Side-chain swaps in a minibinder against BLOC-1-related complex subunit 7

The target is BLOC-1-related complex subunit 7 from Dermanyssoidea.

Target sequence: MATAVMSTPTAAKVLFEDSKFHLTERVQSNVNGLGLLARQVLKGARSQQTLGQAAKNFAAQDSTIYNSEINLSKMQTLVASMQIQTTALQKHVHMIPALKKQMEQMNL

Starting binder: MSSKSRKELEELIEELKELEEKIKEFVKKAKEGNMSDEDAKEMLRFIVEYLEVLLEIAEESQKKEIRAEIRFIKRQIS

Modelled complex:
Amino acid sequence: MATAVMSTPTAAKVLFEDSKFHLTERVQSNVNGLGLLARQVLKGARSQQTLGQAAKNFAAQDSTIYNSEINLSKMQTLVASMQIQTTALQKHVHMIPALKKQMEQMNL
Amino acid sequence: MSSKSRKELEELIEELKELEEKIKEFVKKAKEGNMSDEDAKEMLRFIVEYLEVLLEIAEESQKKEIRAEIRFIKRQIS
Repeated sequence: MATAVMSTPTAAKVLFEDSKFHLTERVQSNVNGLGLLARQVLKGARSQQTLGQAAKNFAAQDSTIYNSEINLSKMQTLVASMQIQTTALQKHVHMIPALKKQMEQMNL
Repeated sequence: MSSKSRKELEELIEELKELEEKIKEFVKKAKEGNMSDEDAKEMLRFIVEYLEVLLEIAEESQKKEIRAEIRFIKRQIS
């Protein structure tokens, strides 16, 4: 069943649209995570500069920086996912014309 | 999403991986309590570079937001 679905122009179009949506979602998540990370760094840098960071701020500064490491791991996963989705999109775009021609010749 | 060749996308992904490693070094410094104001600025510069690479990958509808983030961060380190 998957092979039959993959061999039709409609199935390839659906996979392309789904992959495009996932890539857009991944980029958005990366932008949001980096924006949050940058703001957390600015908050910490300002605190160190103005107040001389007297004590570890478990809930605010250290926890924020620690969550930045989590965001980077999430970004690494999203980058890998974008790499997979981008590769799939590239393959589907290149294969669609050849597949259509083959189907016409073979009367599939 | 803009049309990009497989080679172009592979180069952008590799650049993102390199930038991620640099940012992780600063996260480690911050976790250890060793992050200076100069370190924070440098980390923000790498974050800007990362966003610039994402700008190359992003759909047109996303680019306005990404450019706004880049401008905001650059103003803080200039």

All structures and binding effects described here are computed predictions, and none was measured in a laboratory.

1. The first design applies S5H/K31L/L54N to the starting binder, its parent. Binder Leu54 rests against target Asn30, while Ser5 and Lys31 have no lasting contacts. The predicted call is much worse. No reliable binding arrangement emerges, so new contacts cannot be assigned. A polar group in place of Leu54 may weaken hydrophobic packing, although the swaps are not tested separately.

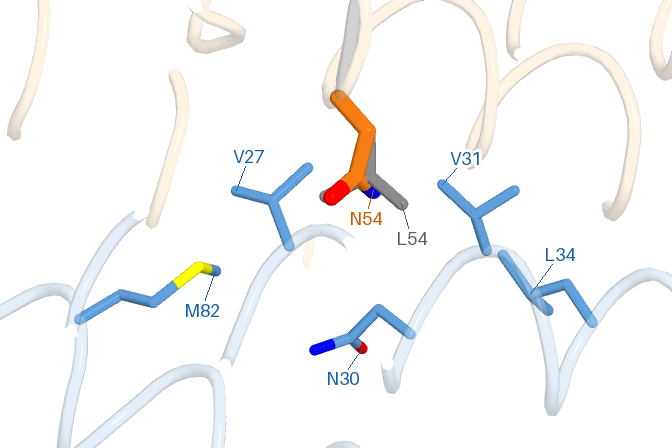
L54N on the parent's pose near target Val27, Asn30, Val31 and Leu34, with the old side chain gray, the new one orange and target residues blue. Dashes in these pictures mark polar contacts in a single prediction; a bond that most other predictions lack is treated as absent in the text.

2. In I57A/A58L/F72S, binder Ile57 starts against target Leu23, Ala58 grazes target Val27, and Phe72 lies against target Arg39 and Leu42. Given these swaps, the design is expected to fall far short of the parent in binding. Its placement is uncertain. Shrinking Ile57 and Phe72 plausibly removes nonpolar surface that the larger Leu58 cannot replace.

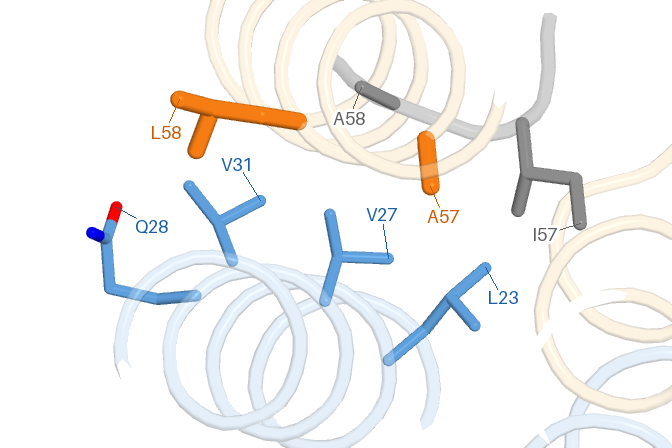
I57A/A58L on the parent's pose, with target Leu23, Val27, Gln28 and Val31.

3. I13V/K31R alters binder Ile13, which touches target Val79, and the unengaged Lys31. The pair reads as a predicted gain for binding and becomes the parent. Val13 meets target Gln76 and Val79, and Arg31 hydrogen-bonds to the backbone of target Ala59. Binder Glu10 and Lys17 also join the interface. Arginine's reach and the smaller valine may let the first helix settle along the target, but neither can be credited alone.

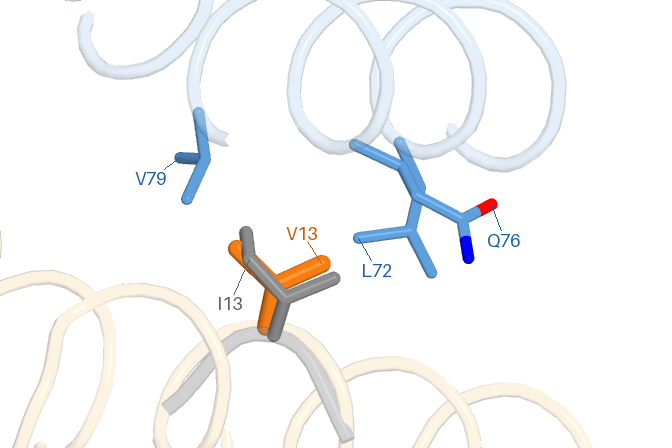
I13V, with the parent laid onto the new pose, beside target Leu72, Gln76 and Val79.

4. K17V/D37L/I66F replaces binder Lys17, which touches target Leu72 and Gln76; Asp37, which hydrogen-bonds to the backbone of target Leu51 and Gly52; and Ile66, which touches target Val31. With these swaps included, the binder is predicted to underperform the parent by a wide margin. Phe66 spreads over target Val27, Gln28 and Val31, but Val17 keeps only target Leu72. Leu37 cannot accept the backbone hydrogen bonds, a likely cost.

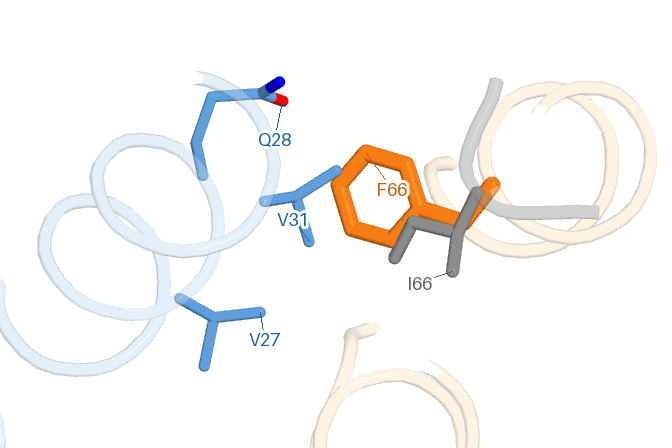
I66F beside target Val27, Gln28 and Val31.

5. In E8Q/E20I/R31Q, binder Glu8 is unengaged and Arg31 holds the backbone of target Ala59. Binder Glu20 sits among target Ile65, Ser68, Glu69 and Leu72, hydrogen-bonding to Ser68 and the Glu69 backbone despite the nearby like charge. The predicted call is worse. The binder shifts, and none of the new residues keeps a steady contact. Lost hydrogen bonds at positions 20 and 31 probably outweigh any relief of repulsion.

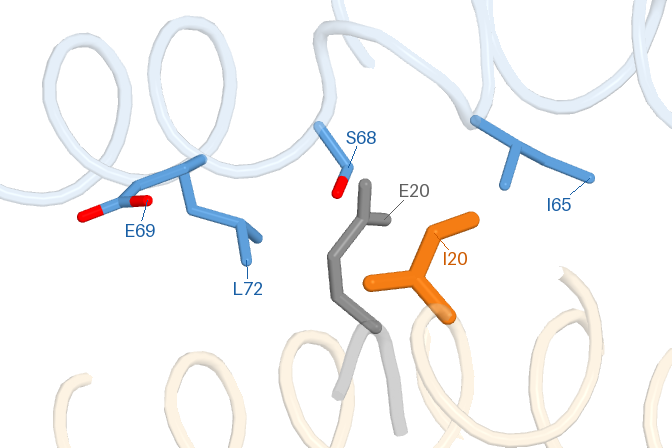
E20I with target Ile65, Ser68, Glu69 and Leu72.

6. S2Q/V27F/Q62D changes the free binder Ser2, Val27, which brushes target Ala59, and Gln62, which hydrogen-bonds to target Gln28 and the Thr24 backbone. The design is expected to roughly equal the parent, which is retained. Phe27 reaches target Leu37, Ala59 and Ile65, whereas the shorter Asp62 loses its hydrogen bonds. These effects may cancel.

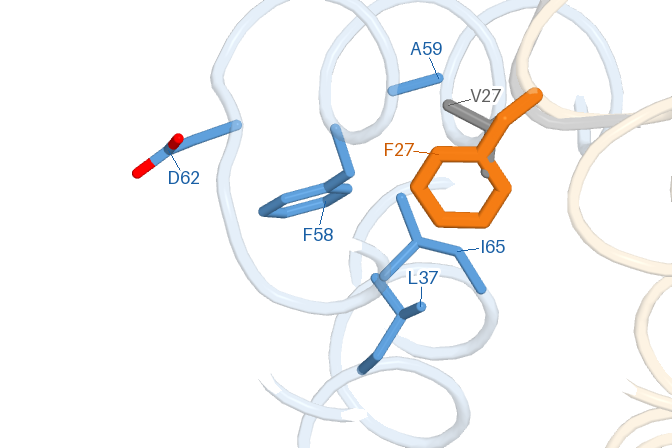
V27F among target Leu37, Phe58, Ala59, Asp62 and Ile65.

7. M1V/E21N replaces binder Met1, which has no steady contact in this parent, and Glu21, which lies near the like-charged target Glu69. The pair is a predicted non-event for binding and is not kept. Neither new residue engages the target, suggesting that the repulsion at position 21 costs little.

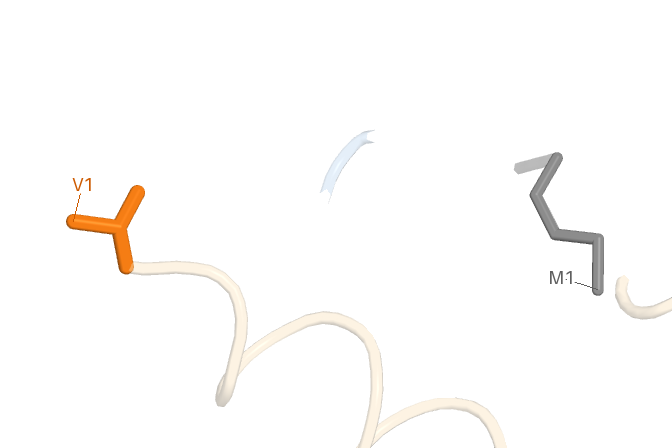
M1V, with the parent laid onto the new pose and no target residue close enough to draw.

8. In I23V/Y50K/I66V, binder Ile23 starts against target Ile65 and Ile66 against target Val31. Binder Tyr50 covers target Leu34 and hydrogen-bonds to target Asn30. With these swaps, the binder is predicted to trail the parent badly. It shifts, Val23 disengages, and Lys50 keeps target Leu34 without the hydrogen bond. Val66 still meets target Val31. Replacing a ring with a charge on this hydrophobic patch is a plausible cause.

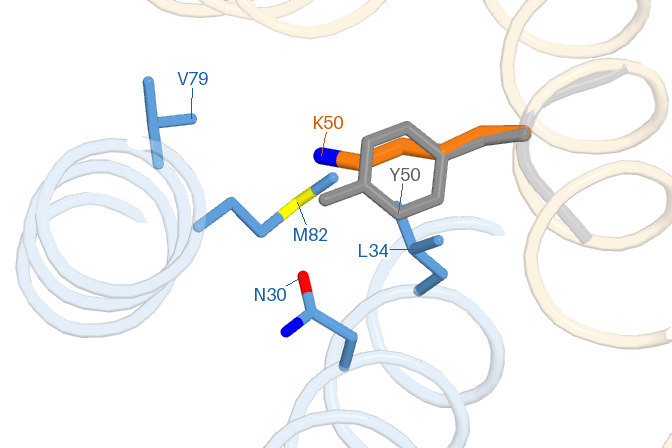
Y50K, with the parent laid onto the new pose, near target Asn30, Leu34, Val79 and Met82.

9. V13F/A40W/E69Y alters binder Val13, against target Gln76 and Val79; Ala40, against target Leu51; and Glu69, which forms a salt bridge with target Arg39. The predicted call is much worse. No dependable pose is found. Large rings may crowd sites that held small residues, and tyrosine cannot supply the charge pairing.

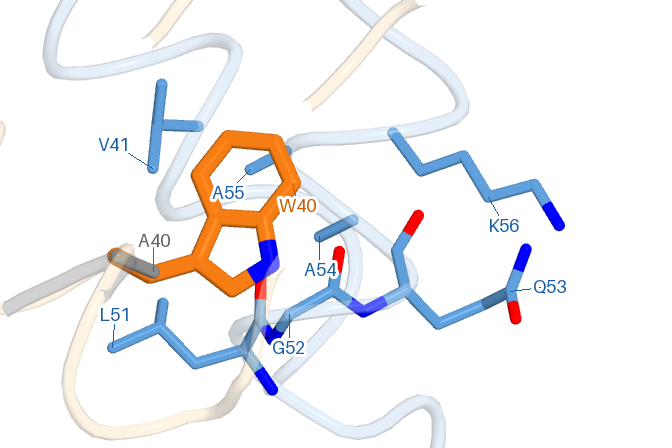
A40W on the parent's pose, near target Val41, Leu51, Gly52 and Ala55.

10. V13I/L44R/F72L again changes binder Val13, along with Leu44, which touches target Ala38 and Leu42, and Phe72, which touches target Arg39 and Leu42. The design is expected to fall well below the parent in binding. Its position on the target is unresolved. The starting binder accommodates Ile13, so the charge at 44 or the missing ring at 72 is more suspect.

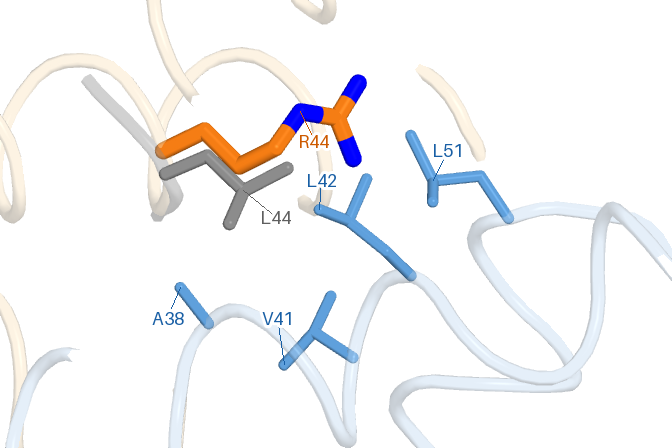
L44R on the parent's pose, with target Ala38, Val41, Leu42 and Leu51.

11. A40S/L44E replaces binder Ala40, beside target Leu51, and Leu44, beside target Ala38 and Leu42. The pair amounts to a large predicted loss for binding. Again no trustworthy complex forms. Designs with either charge at position 44 fare poorly, which suggests that this aliphatic target surface needs a nonpolar partner.

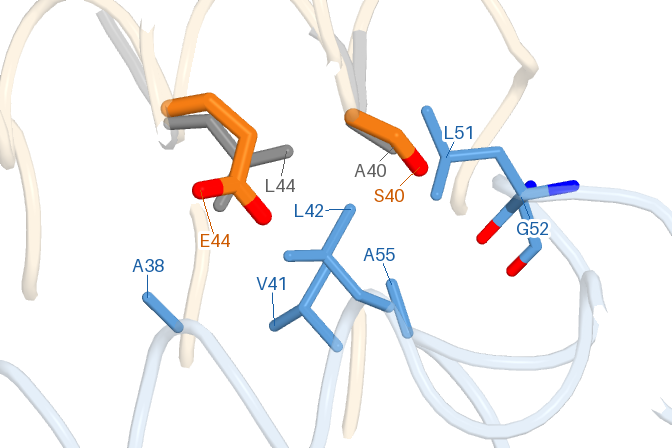
A40S/L44E on the parent's pose, with target Ala38, Val41, Leu42, Leu51 and Ala55.

12. R6E/K7R/E20N changes the unengaged binder Arg6 and Lys7, and Glu20, which hydrogen-bonds to target Ser68 close to the acidic target Glu69. With these swaps, the binder is predicted to outbind the parent, and it becomes the new parent. Asn20 keeps the bond to target Ser68 and adds one to the backbone of target Ile65. Glu6 lies against target Met82 and Gln83 and hydrogen-bonds to target Thr86, while Arg7 stays free. Binder Glu14 and Lys17 now bond to target Gln76. A neutral amide probably preserves polar pairing without repulsion, though Glu6 may contribute as much.

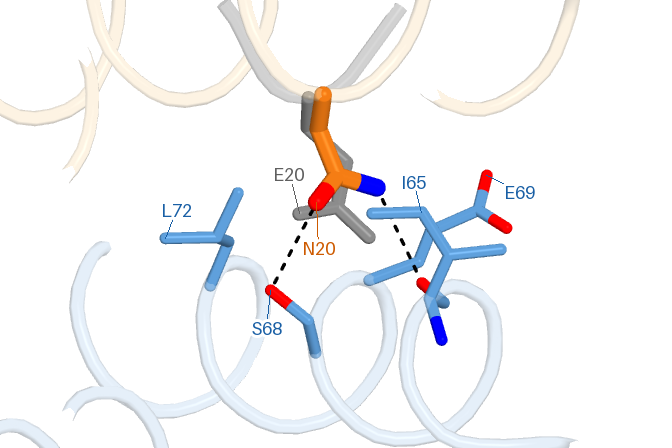
E20N with target Ile65, Ser68, Glu69 and Leu72.

13. In K17A/M43L, binder Lys17 starts against target Leu72 and hydrogen-bonds to target Gln76, while Met43 skims target Val41 and Ala55. The predicted call is much worse. Leu43 contacts target Val41, but the first helix slides, carrying binder Val13 to target Leu89 and Gln90. As in design 4, the result suggests that the long lysine helps hold this helix in place.

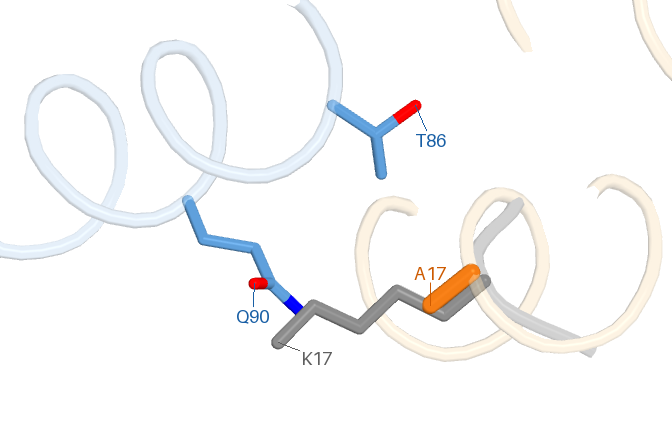
K17A, with the parent laid onto the new pose, near target Thr86 and Gln90.

14. M35G/D37F/E59R replaces binder Met35, against target Gly52 and Ala55; Asp37, hydrogen-bonded to target Thr50 and the Gly52 backbone; and Glu59, salt-bridged to target Lys20. The design is expected to fall short of the parent. Gly35 makes only glancing contact, Phe37 meets target Ala45, and Arg59 touches target Thr24 without the salt bridge. Losing both acidic anchors is a likely reason.

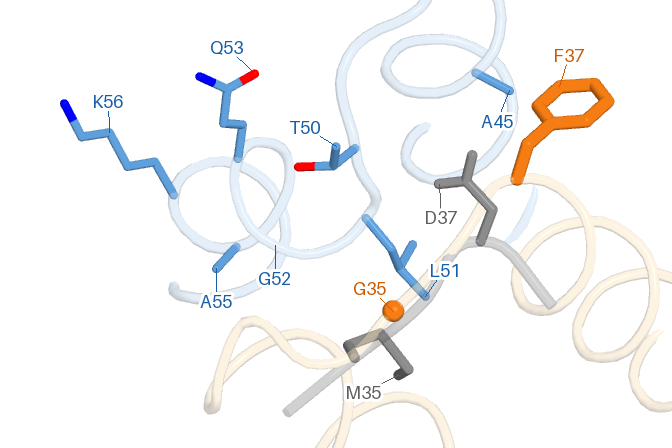
M35G/D37F near target Ala45, Thr50, Leu51, Gly52 and Ala55.

15. S3E/Y50H/Q76E alters the free binder Ser3, Tyr50 and Gln76. Tyr50 touches target Leu34 and Leu72 and hydrogen-bonds to target Asn30 and Ser68; binder Gln76 touches target Leu42 and bonds to target Arg46. The set is a large predicted loss for binding. The binder docks differently, with His50 keeping only target Leu34 and Glu76 only target Leu42. Histidine may be too short to bridge the target helices as tyrosine does.

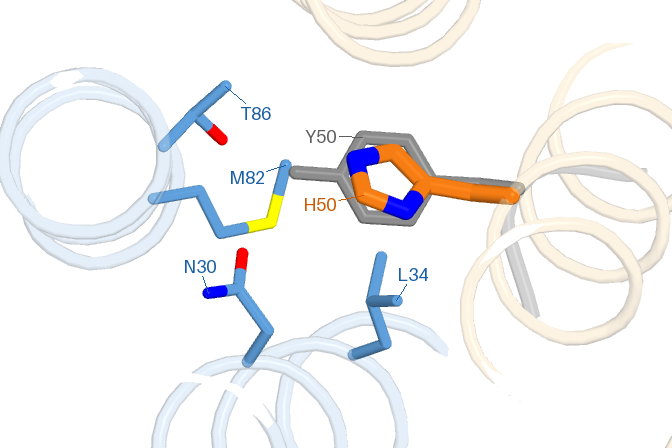
Y50H, with the parent laid onto the new pose, near target Asn30, Leu34, Met82 and Thr86.

16. In E14Y/M35I/L54F, binder Glu14 hydrogen-bonds to target Gln76, Met35 touches target Gly52 and Ala55, and Leu54 touches target Val27, Asn30 and Val31. With these swaps, the binder is predicted to track the parent closely, and the parent stays. Ile35 preserves its contacts, Phe54 adds target Leu34 and Met75, and Tyr14 disengages. Extra packing may offset the lost hydrogen bond.

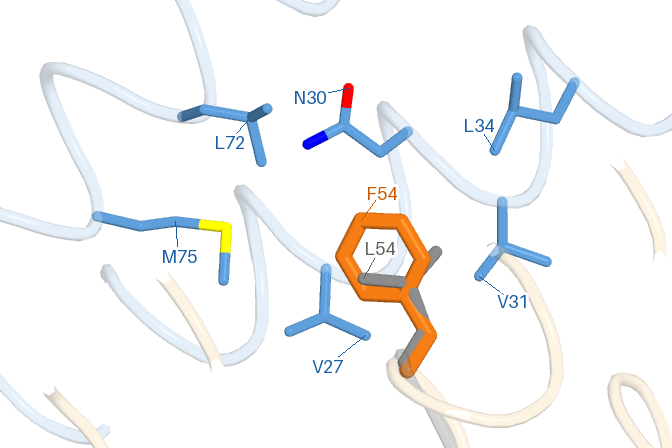
L54F among target Val27, Asn30, Val31, Leu34, Leu72 and Met75.

17. N20F/V27I/M35T changes binder Asn20, bonded to target Ser68 and the Ile65 backbone; Val27, against target Ala59 and Ile65; and Met35, against target Gly52 and Ala55. The predicted call is worse. Phe20 retains only target Leu72, Ile27 moves to target Phe58, and Thr35 disengages. The ring's inability to replace the asparagine's hydrogen bonds probably contributes.

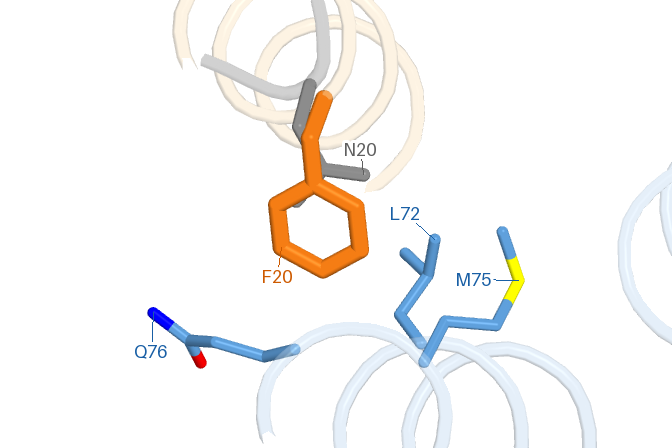
N20F, with the parent laid onto the new pose, near target Leu72, Met75 and Gln76.

18. N20L/E69M/Q76I replaces binder Asn20, with its bonds to target Ile65 and Ser68; Glu69, paired with target Arg39; and Gln76, bonded to target Arg46. The design is expected to bind far less well than the parent. It adopts another pose, with Leu20 displaced to target Met82 and Gln83, Met69 against target Gly35, and Ile76 against target Leu42 and Ala55. The lost polar pairings likely helped set the alignment.

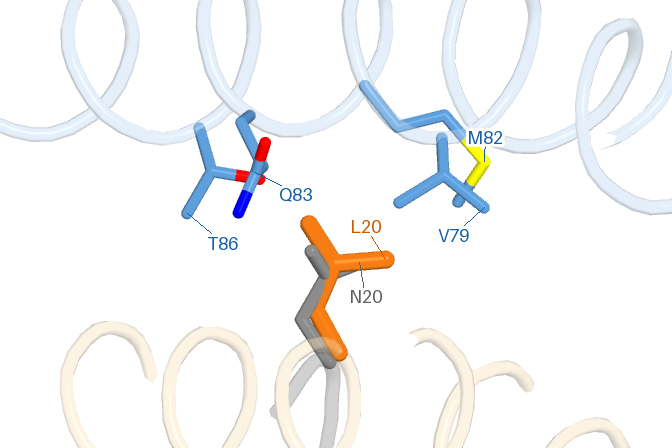
N20L, with the parent laid onto the new pose, near target Val79, Met82, Gln83 and Thr86.

Design 12 is the best overall, carrying R6E/K7R/I13V/E20N/K31R. It is predicted to bind far better than the starting binder, with a confidently modelled interface.

Final binder: MSSKSERELEELVEELKELNEKIKEFVKKAREGNMSDEDAKEMLRFIVEYLEVLLEIAEESQKKEIRAEIRFIKRQIS

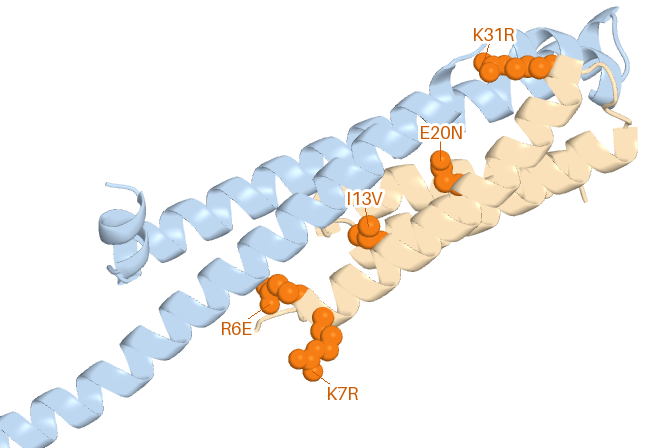
The final complex, with the target pale blue, the binder pale orange and side chains that differ from the start as orange spheres.

The predictions favor a hydrophobic center held in register by polar contacts, although every design combines swaps and single-position preferences remain inferences. Binder Leu44, Ile47, Leu51, Leu54, Ile57 and Ile66 cover the target helix from Leu23 to Leu42. Position 54 appears to accept leucine or phenylalanine. Tyrosine is favored at binder position 50, where it links target Asn30 and Ser68, and phenylalanine at 72, beside target Arg39.

Along the binder's first helix, the predictions favor glutamate at 6 for target Thr86, a modest aliphatic residue at 13, lysine at 17 for target Leu72 and Gln76, a neutral amide at 20 for target Ser68, and arginine at 31 for the target backbone near Ala60. Elsewhere they favor binder Asp37 at target Thr50 and Gly52, binder Glu59 and Glu69 opposite target Lys20 and Arg39, and binder Gln76 at target Arg46. They disfavor charge at binder position 44, bulk at 40, smaller residues at 17, 50 and 72, and hydrophobic replacements for the hydrogen-bonding side chains at 20 and 37.